# Interface substitutions in a minibinder against a Marinomonas nucleotidyltransferase-domain protein

The target was a PII-uridylyltransferase/glutamine-synthetase adenylyltransferase domain-containing protein from an unclassified Marinomonas, possibly represented here by a single domain.

Target sequence: MRARALAGEAQLMAQFEQTRADIIGRERDRNSLKQEVLNMREKMRAHLDTSGIEKGFDLKQGAGGIIDIEFMVQYMVLAWSHRYSDLMTYSDNIRQLEAAEAHDLLSTENVAKMKEAYTFYRAAAHRQTLQKQGRLVPVDTLEENQAVIAQYWKAFAEQAC

Starting binder, 63 residues: MKIKEIKKKFKKKLKKSGGEDPDDILPEFYKELVDEFGDDDEDVFKVFFRMFYKFLQEKEKKQ

In silico complex, binder last:
């Protein structure tokens, strides 16, 4: 009974992972995909409560924060996995950025800056959780990282494929 | 455990959202997840993107 249940769960997980690969690995019109990704991020932000944003920088949801990095990475994965299947091998954003760099999809400088910001944001968010503080940090915390990522987001949103 | 529970909640939301703009269903669901589980982007955000992949697939099938 338990061995069959474990085999059934493993079979379901294998089927789920194959479905994910089939979705991610499709060839897509990159301009249409970019618009879907931008629209989804914009809708996500529109549904979130923005009261109190002037009190600090939200490491996750703020402009140039973690979520903006993750959306840009997932765009690259969705746009290019049909040619470069290693982009979808792991769900880890750092490894996906490294794969995009290796395929010349993103410049070495952009990848280095995105990895640095992501690492620093994640470390800061983790410290906030351990100290039982909110997710907001002072507005000048990681200000240089935030400015660079916000600039990358603006370029991503404005650039045609 | 958590992923299975979240998937069940999403299917229930889809049934109740008939007639609404499909592009708003997933962002609204994400807000509900953040409100319930906190801003934990390791689990909540990973599930969000799995649902986003499915959302793209369904949209492409109807094209």
């Amino acid at each position: 009974m338990r061995a069959r249940a474990l085999a059934g769960e493993a079979q379901l997980m294998a089927q789920f992972e194959q479905t994910r690969a089939d979705i991610i690995g499709r060839e897509r019109d990159r301009n249409s995909l970019k618009q879907e990704v931008l629209n989804m991020r914009e809708k996500m932000r529109a549904h979130l409560d923005t009261s109190g944003i002037e009190k600090g920088f939200d490491l996750k949801q703020g402009a140039g924060g973690i979520i903006d990095i993750e959306f840009m990475v997932q765009y690259m994965v969705l746009a290019w996995s049909h040619r470069y299947s290693d982009l979808m091998t792991y769900s880890d954003n750092i490894r996906q950025l490294e794969a995009a760099e290796a395929h010349d999809l993103l410049s070495t400088e952009n990848v280095a800056k995105m990895k640095e910001a992501y690492t620093f944001y994640r470390a800061a968010a983790h410290r906030q959780t351990l100290q039982k503080q909110g997710r907001l940090v002072p507005v000048d915390t990681l200000e240089e990282n935030q400015a660079v990522i916000a600039q990358y987001w603006k370029a991503f949103a404005e650039q045609a494929c | 455990m958590k992923i299975k529970e979240i998937k069940k909640k999403f299917k229930k939301k889809l049934k109740k959202s008939g007639g609404e703009d499909p592009d708003d269903i997933l962002p609204e669901f994400y807000k509900e997840l953040v409100d319930e589980f906190g801003d934990d982007d390791e689990d909540v955000f990973k599930v969000f993107f799995r649902m986003f992949y499915k959302f793209l697939q369904e949209k492409e099938k109807k094209q």

The target's site was largely helical. Its nonpolar residues, including I23, I24, M40, M44, I67, F71 and L78, lay among charged ones such as R26, R28, E36, K43 and K60. The binder met this surface mainly through its second and third helices.

All structures and binding effects described here were inferred by computation, not observed. Each variant was made from, and compared with, the best design so far, termed the parent.

## D39W and L56N

The D39W/L56N variant was predicted to bind far more loosely than the parent. Binder loop residue D39 had formed a salt bridge with target R135, while L56 in helix 3 had rested against target E36 and L78. The variant could not be placed reliably, so its contacts offered no explanation.

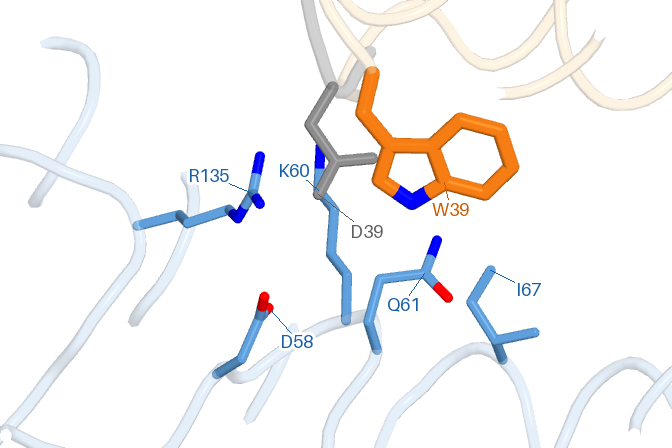
D39W overlaid on the parent's pose near target K60 and R135, with the old side chain gray, the new one orange and target residues blue. Only one of the repeated predictions is pictured each time, with dashes for its possible hydrogen bonds; the text counts only contacts that most of the models share.

## Y30T and Y53N

The Y30T/Y53N form was expected to grip the target far less tightly. Binder Y30 in helix 2 had touched target M44 and hydrogen-bonded to Q61; Y53 in helix 3 had covered target R20, I23, I24 and L78. Shrinking both rings plausibly removed too much packing, although no dependable pose emerged.

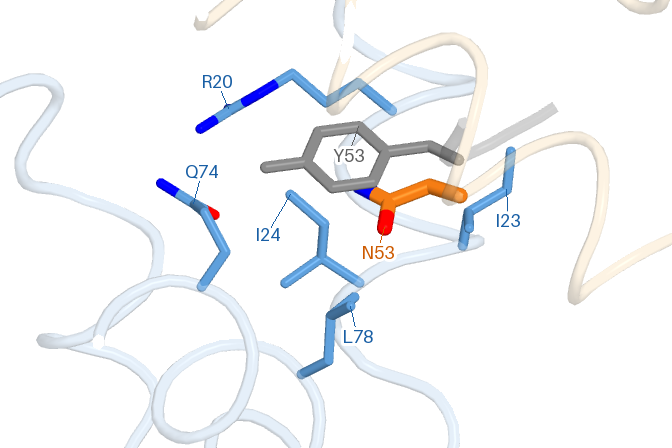
Y53N beside target R20, I23, I24, Q74 and L78.

## D39W and E60D

With D39W and E60D, predicted engagement faded. The tryptophan lay against target L59, K60 and A125 but gave up the R135 salt bridge. Binder D60, late in helix 3, still paired with target R26 and R28, making the loop substitution the likelier, though unisolated, cause.

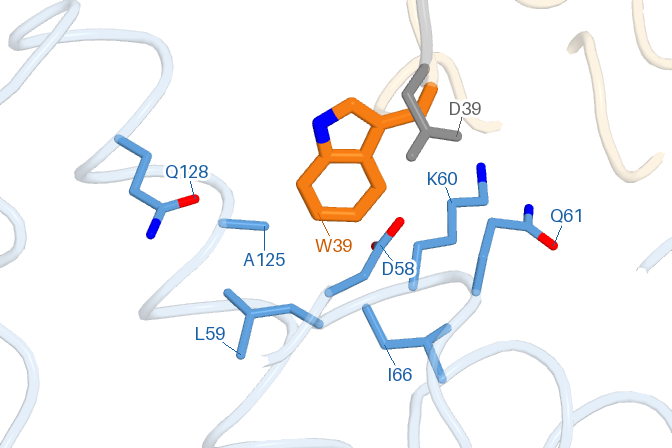
D39W among target L59, K60 and A125.

## K54R and K59L

If tested, K54R/K59L would be expected to finish far behind the parent. In helix 3, binder position 54 moved from target I23 to Q15 and Q18, while position 59 exchanged its salt bridge with target E36 for contact with R4. The whole pose shifted, suggesting that the lysines had helped to align it.

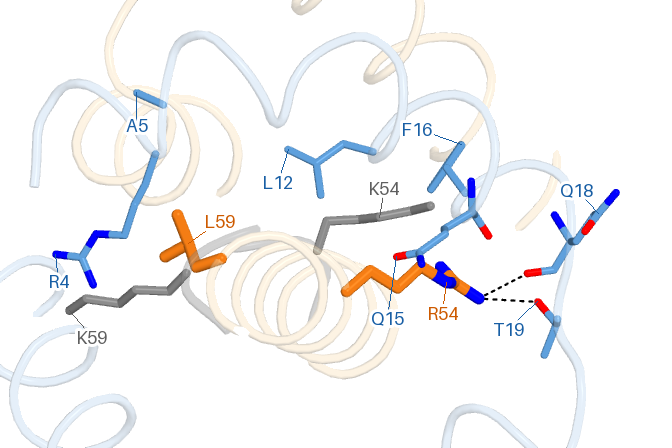
K54R and K59L with target R4, Q15 and Q18.

## D24Q and F45Y

Variant D24Q/F45Y showed a loss in computed affinity. Binder Q24 in helix 2 lacked the aspartate's salt bridge with target K43. In helix 3, Y45 hydrogen-bonded to target N93 but left I67, perhaps a poor exchange of nonpolar packing for a polar bond.

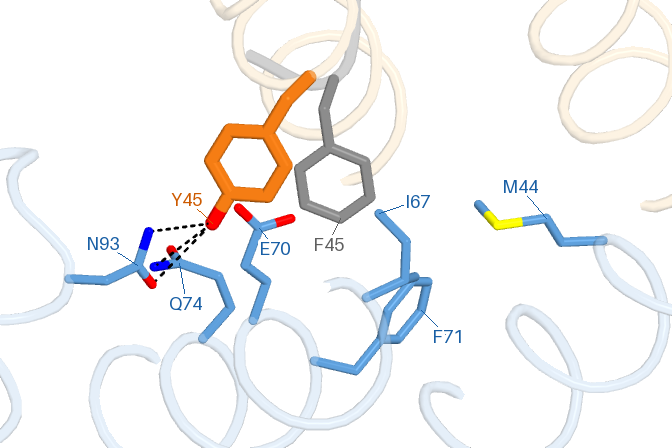
F45Y near target I67, E70, F71 and N93.

## Y30W and F49Y

Y30W/F49Y was flagged in prediction as far looser than the parent. Both larger rings added contacts, binder W30 with target L48 and I67, and Y49 in helix 3 with target L78. Elsewhere, contacts with target K43 were lost and binder E42 approached the like-charged target D92, so the extra bulk may have disturbed the fit.

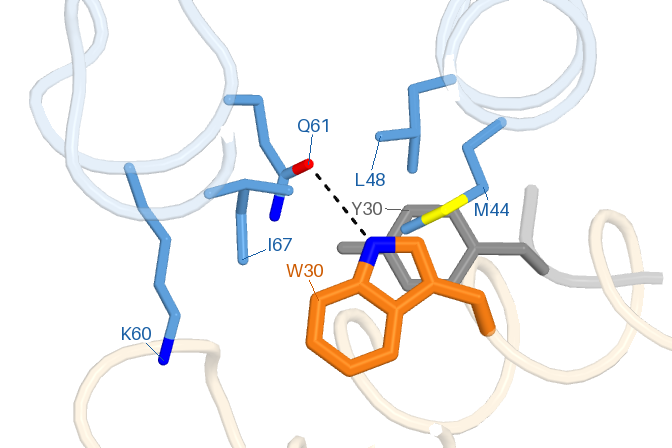
Y30W beside target M44, L48, Q61 and I67.

## D41Y and L56F

The D41Y/L56F form held the modelled target less tightly. Binder loop position 41, previously only grazing target K60, now lay against K60, I66 and R122, while F56 left target L78 for S32 and L33. The pose moved and lost contacts with target K43, possibly to accommodate the rings.

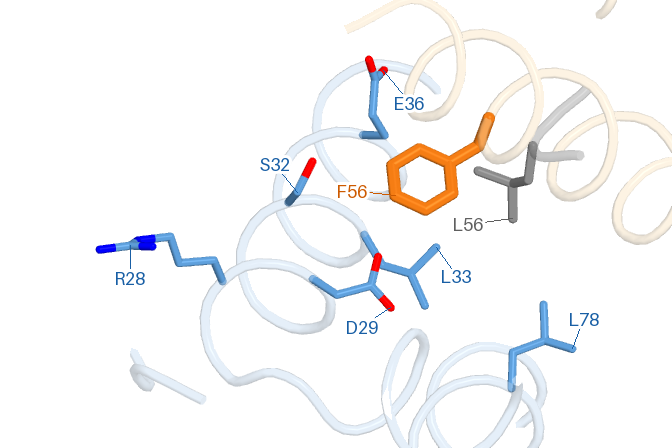
L56F near target S32, L33, E36 and L78.

## P27A and F49M

Predicted engagement intensified with P27A and F49M, and this variant became the parent. Binder A27 kept target K43 and H47 but lost M40; M49 kept target Q74 but lost F71. These contacts did not explain the gain. Replacing proline may have steadied helix 2, or flexible methionine may have fitted more easily.

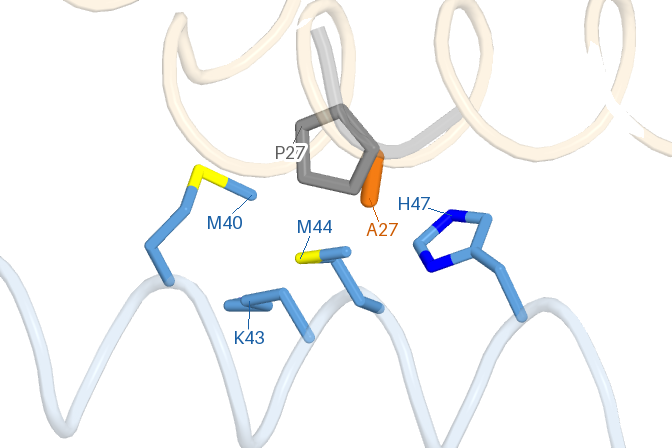
P27A beside target M40, K43, M44 and H47.

## V34F and F48A

In a test, V34F/F48A would be expected to trail the parent by a wide margin. Binder F48 in helix 3 had nestled among target M40, M44 and F71, a cluster that alanine scarcely reached. Position 34 in helix 2 switched from target L48 to M44 as the pose shifted, apparently without making up for the missing ring.

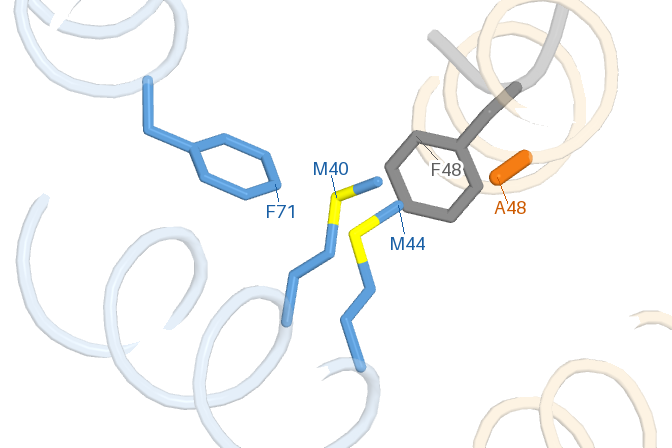
F48A facing target M40, M44 and F71.

## D23Y and Y53Q

Variant D23Y/Y53Q gained computed affinity, and both substitutions were carried forward. Binder D23 in helix 2 had sat near the like-charged target E36; tyrosine instead hydrogen-bonded to E36 and spread across N39, M40 and K43. Binder Q53 retained only target I24 and L78. Relieved repulsion and new packing at position 23 plausibly drove the gain, although neither substitution was tried alone.

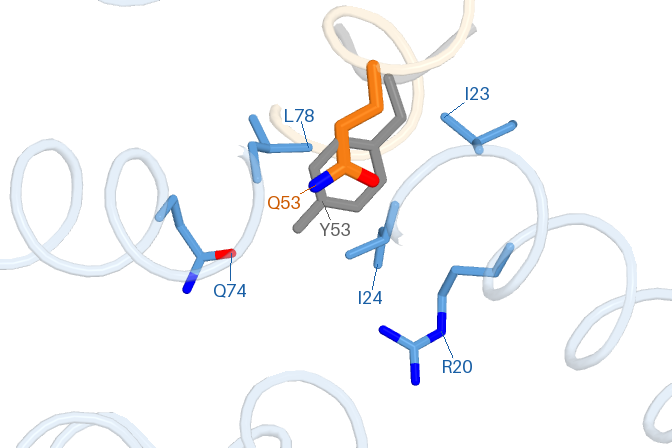
Y53Q with target R20, I23, I24, Q74 and L78.

## F45V and F52Y

F45V/F52Y was predicted to be looser than the parent. Binder V45 hardly reached the target's I67, E70 and F71 patch, which phenylalanine had covered. In helix 3, Y52 gained hydrogen bonds to target E36 but lost V37. The polar gains apparently did not repay the lost nonpolar contact.

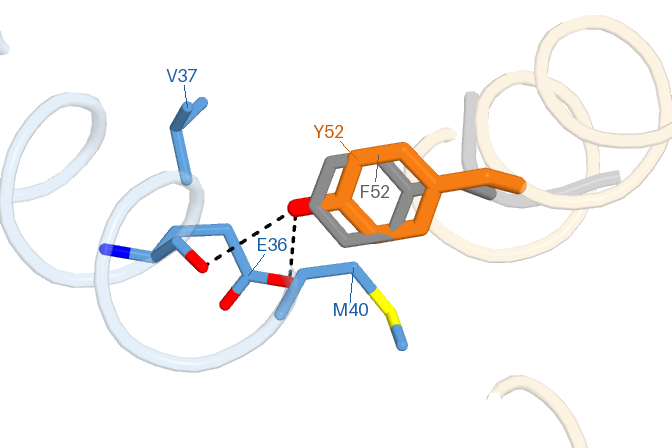
F52Y beside target E36, V37 and M40.

## F52Y and E60M

The F52Y/E60M form was expected to grip less tightly. Binder Y52 hydrogen-bonded to the target backbone at E36 and V37, where phenylalanine had made packing contacts. Uncharged M60 touched target S32 and forfeited the salt bridges with R26 and R28. Either change could have been responsible.

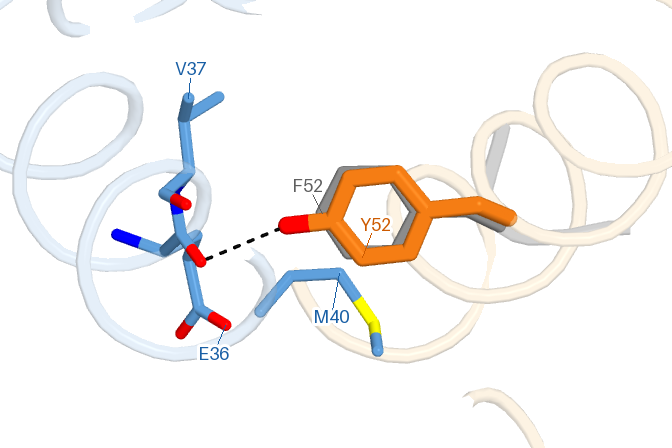
F52Y with target E36, V37 and M40.

## Y30F and F52L

Modelled engagement weakened with Y30F and F52L. Binder F30 stayed against target M44 and L48 but had no hydroxyl for Q61. L52 retained target M40 while losing E36 and V37, suggesting that leucine was too small to span this surface.

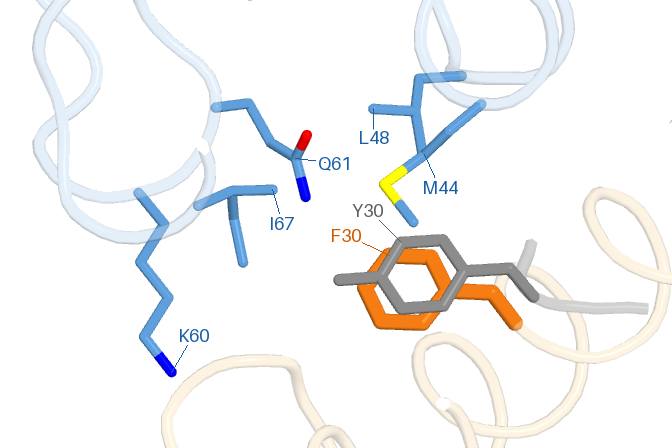
Y30F near target M44, L48 and Q61.

## D24L and R50S

If tested, D24L/R50S would be expected to finish level with the parent, which was retained. Binder L24 kept target H47 but lost the K43 salt bridge. In helix 3, S50 touched target F16 and removed a positive charge near R20. The effects may have cancelled, or both may have been small.

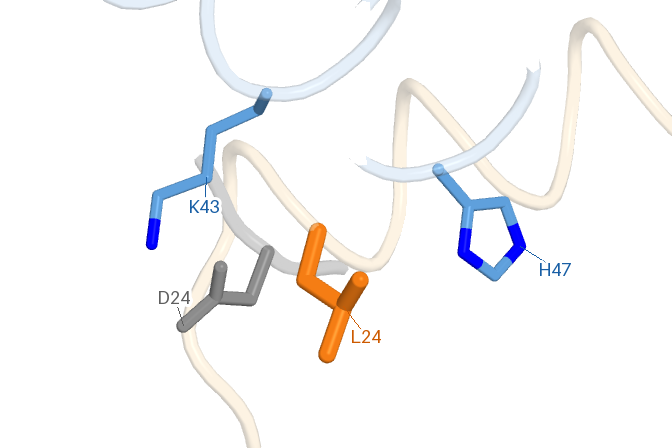
D24L beside target K43 and H47.

## D21P and Q53L

Variant D21P/Q53L lost computed affinity. Proline in the binder loop abolished a salt bridge with target K43 and found no lasting contact, while L53 kept target L78 and exchanged I24 for I23. The missing charge or a stiffer loop may have mattered, but the leucine could not be excluded.

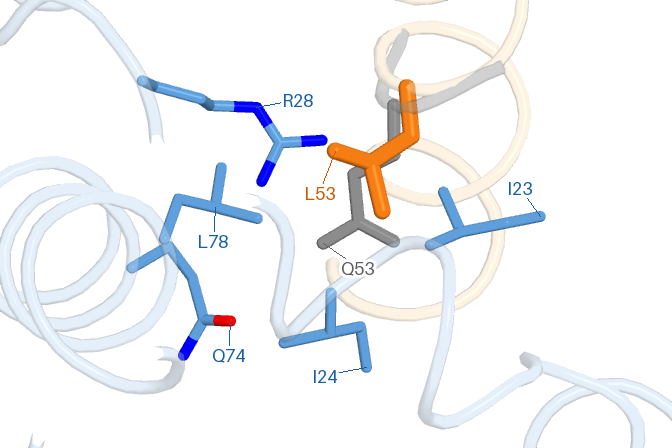
Q53L near target I23, I24 and L78.

## K31E and D40E

K31E/D40E was predicted to be indistinguishable from the parent and was not kept. Binder position 31 in helix 2 touched target L48 with either charge. In the loop, the longer E40 turned marginal contacts into hydrogen bonds with target R122 and H126, with no evident net benefit.

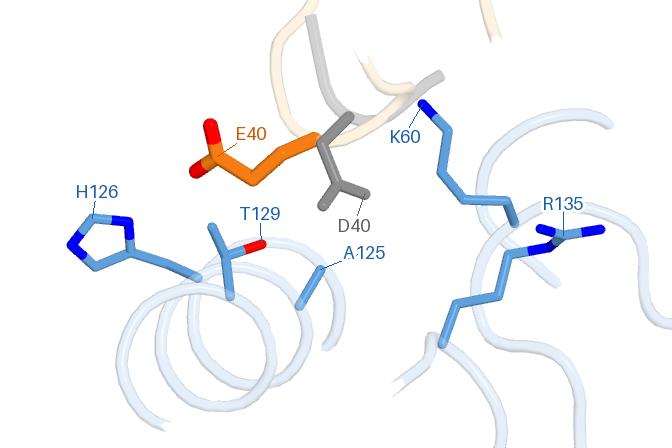
D40E near target K60, H126 and T129.

## The final design and the target's preferences

The best design carried D23Y, P27A, F49M and Y53Q. It was predicted to bind far better than the starting binder, with a confidently modelled interface.

Final sequence: MKIKEIKKKFKKKLKKSGGEDPYDILAEFYKELVDEFGDDDEDVFKVFMRMFQKFLQEKEKKQ

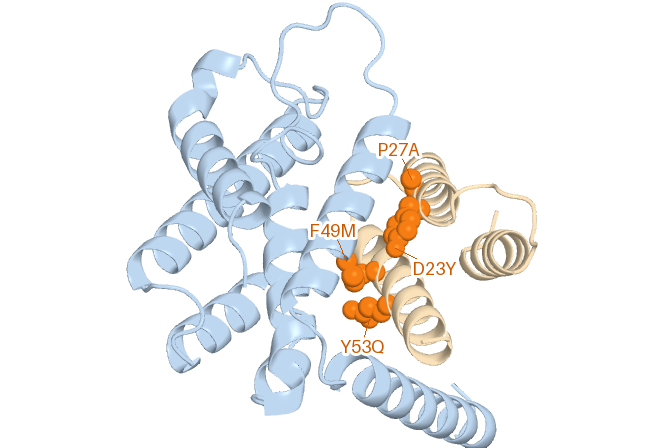
The final complex, with the target pale blue, the binder pale orange and side chains that differ from the start as orange spheres.

Because substitutions came in pairs, the preferences of single positions remained inferences. The predictions favored a nonpolar core of binder F45, F48 and F52 against target V37, M40, M44, I67 and F71, flanked by binder Y30 and L56. Every variant altering one of these positions fared worse. The hydrogen bond from Y30 to target Q61 seemed dispensable, however, since variants that matched the parent also lost it.

Around this core, the predictions favored tyrosine over an acid at binder position 23, near target E36, together with glutamine at 53, and helix-forming alanine at 27 together with flexible methionine at 49. They also favored keeping complementary charges at the rim: binder D21 with target K43, K59 with target E36, and E60 with target R26 and R28. Binder positions 24, 31, 40 and 50 appeared more tolerant. The predictions argued against shrinking the core phenylalanines, adding hydroxyls at 45 or 52, and placing bulkier rings at 30, 39 or 56, even where these made new contacts.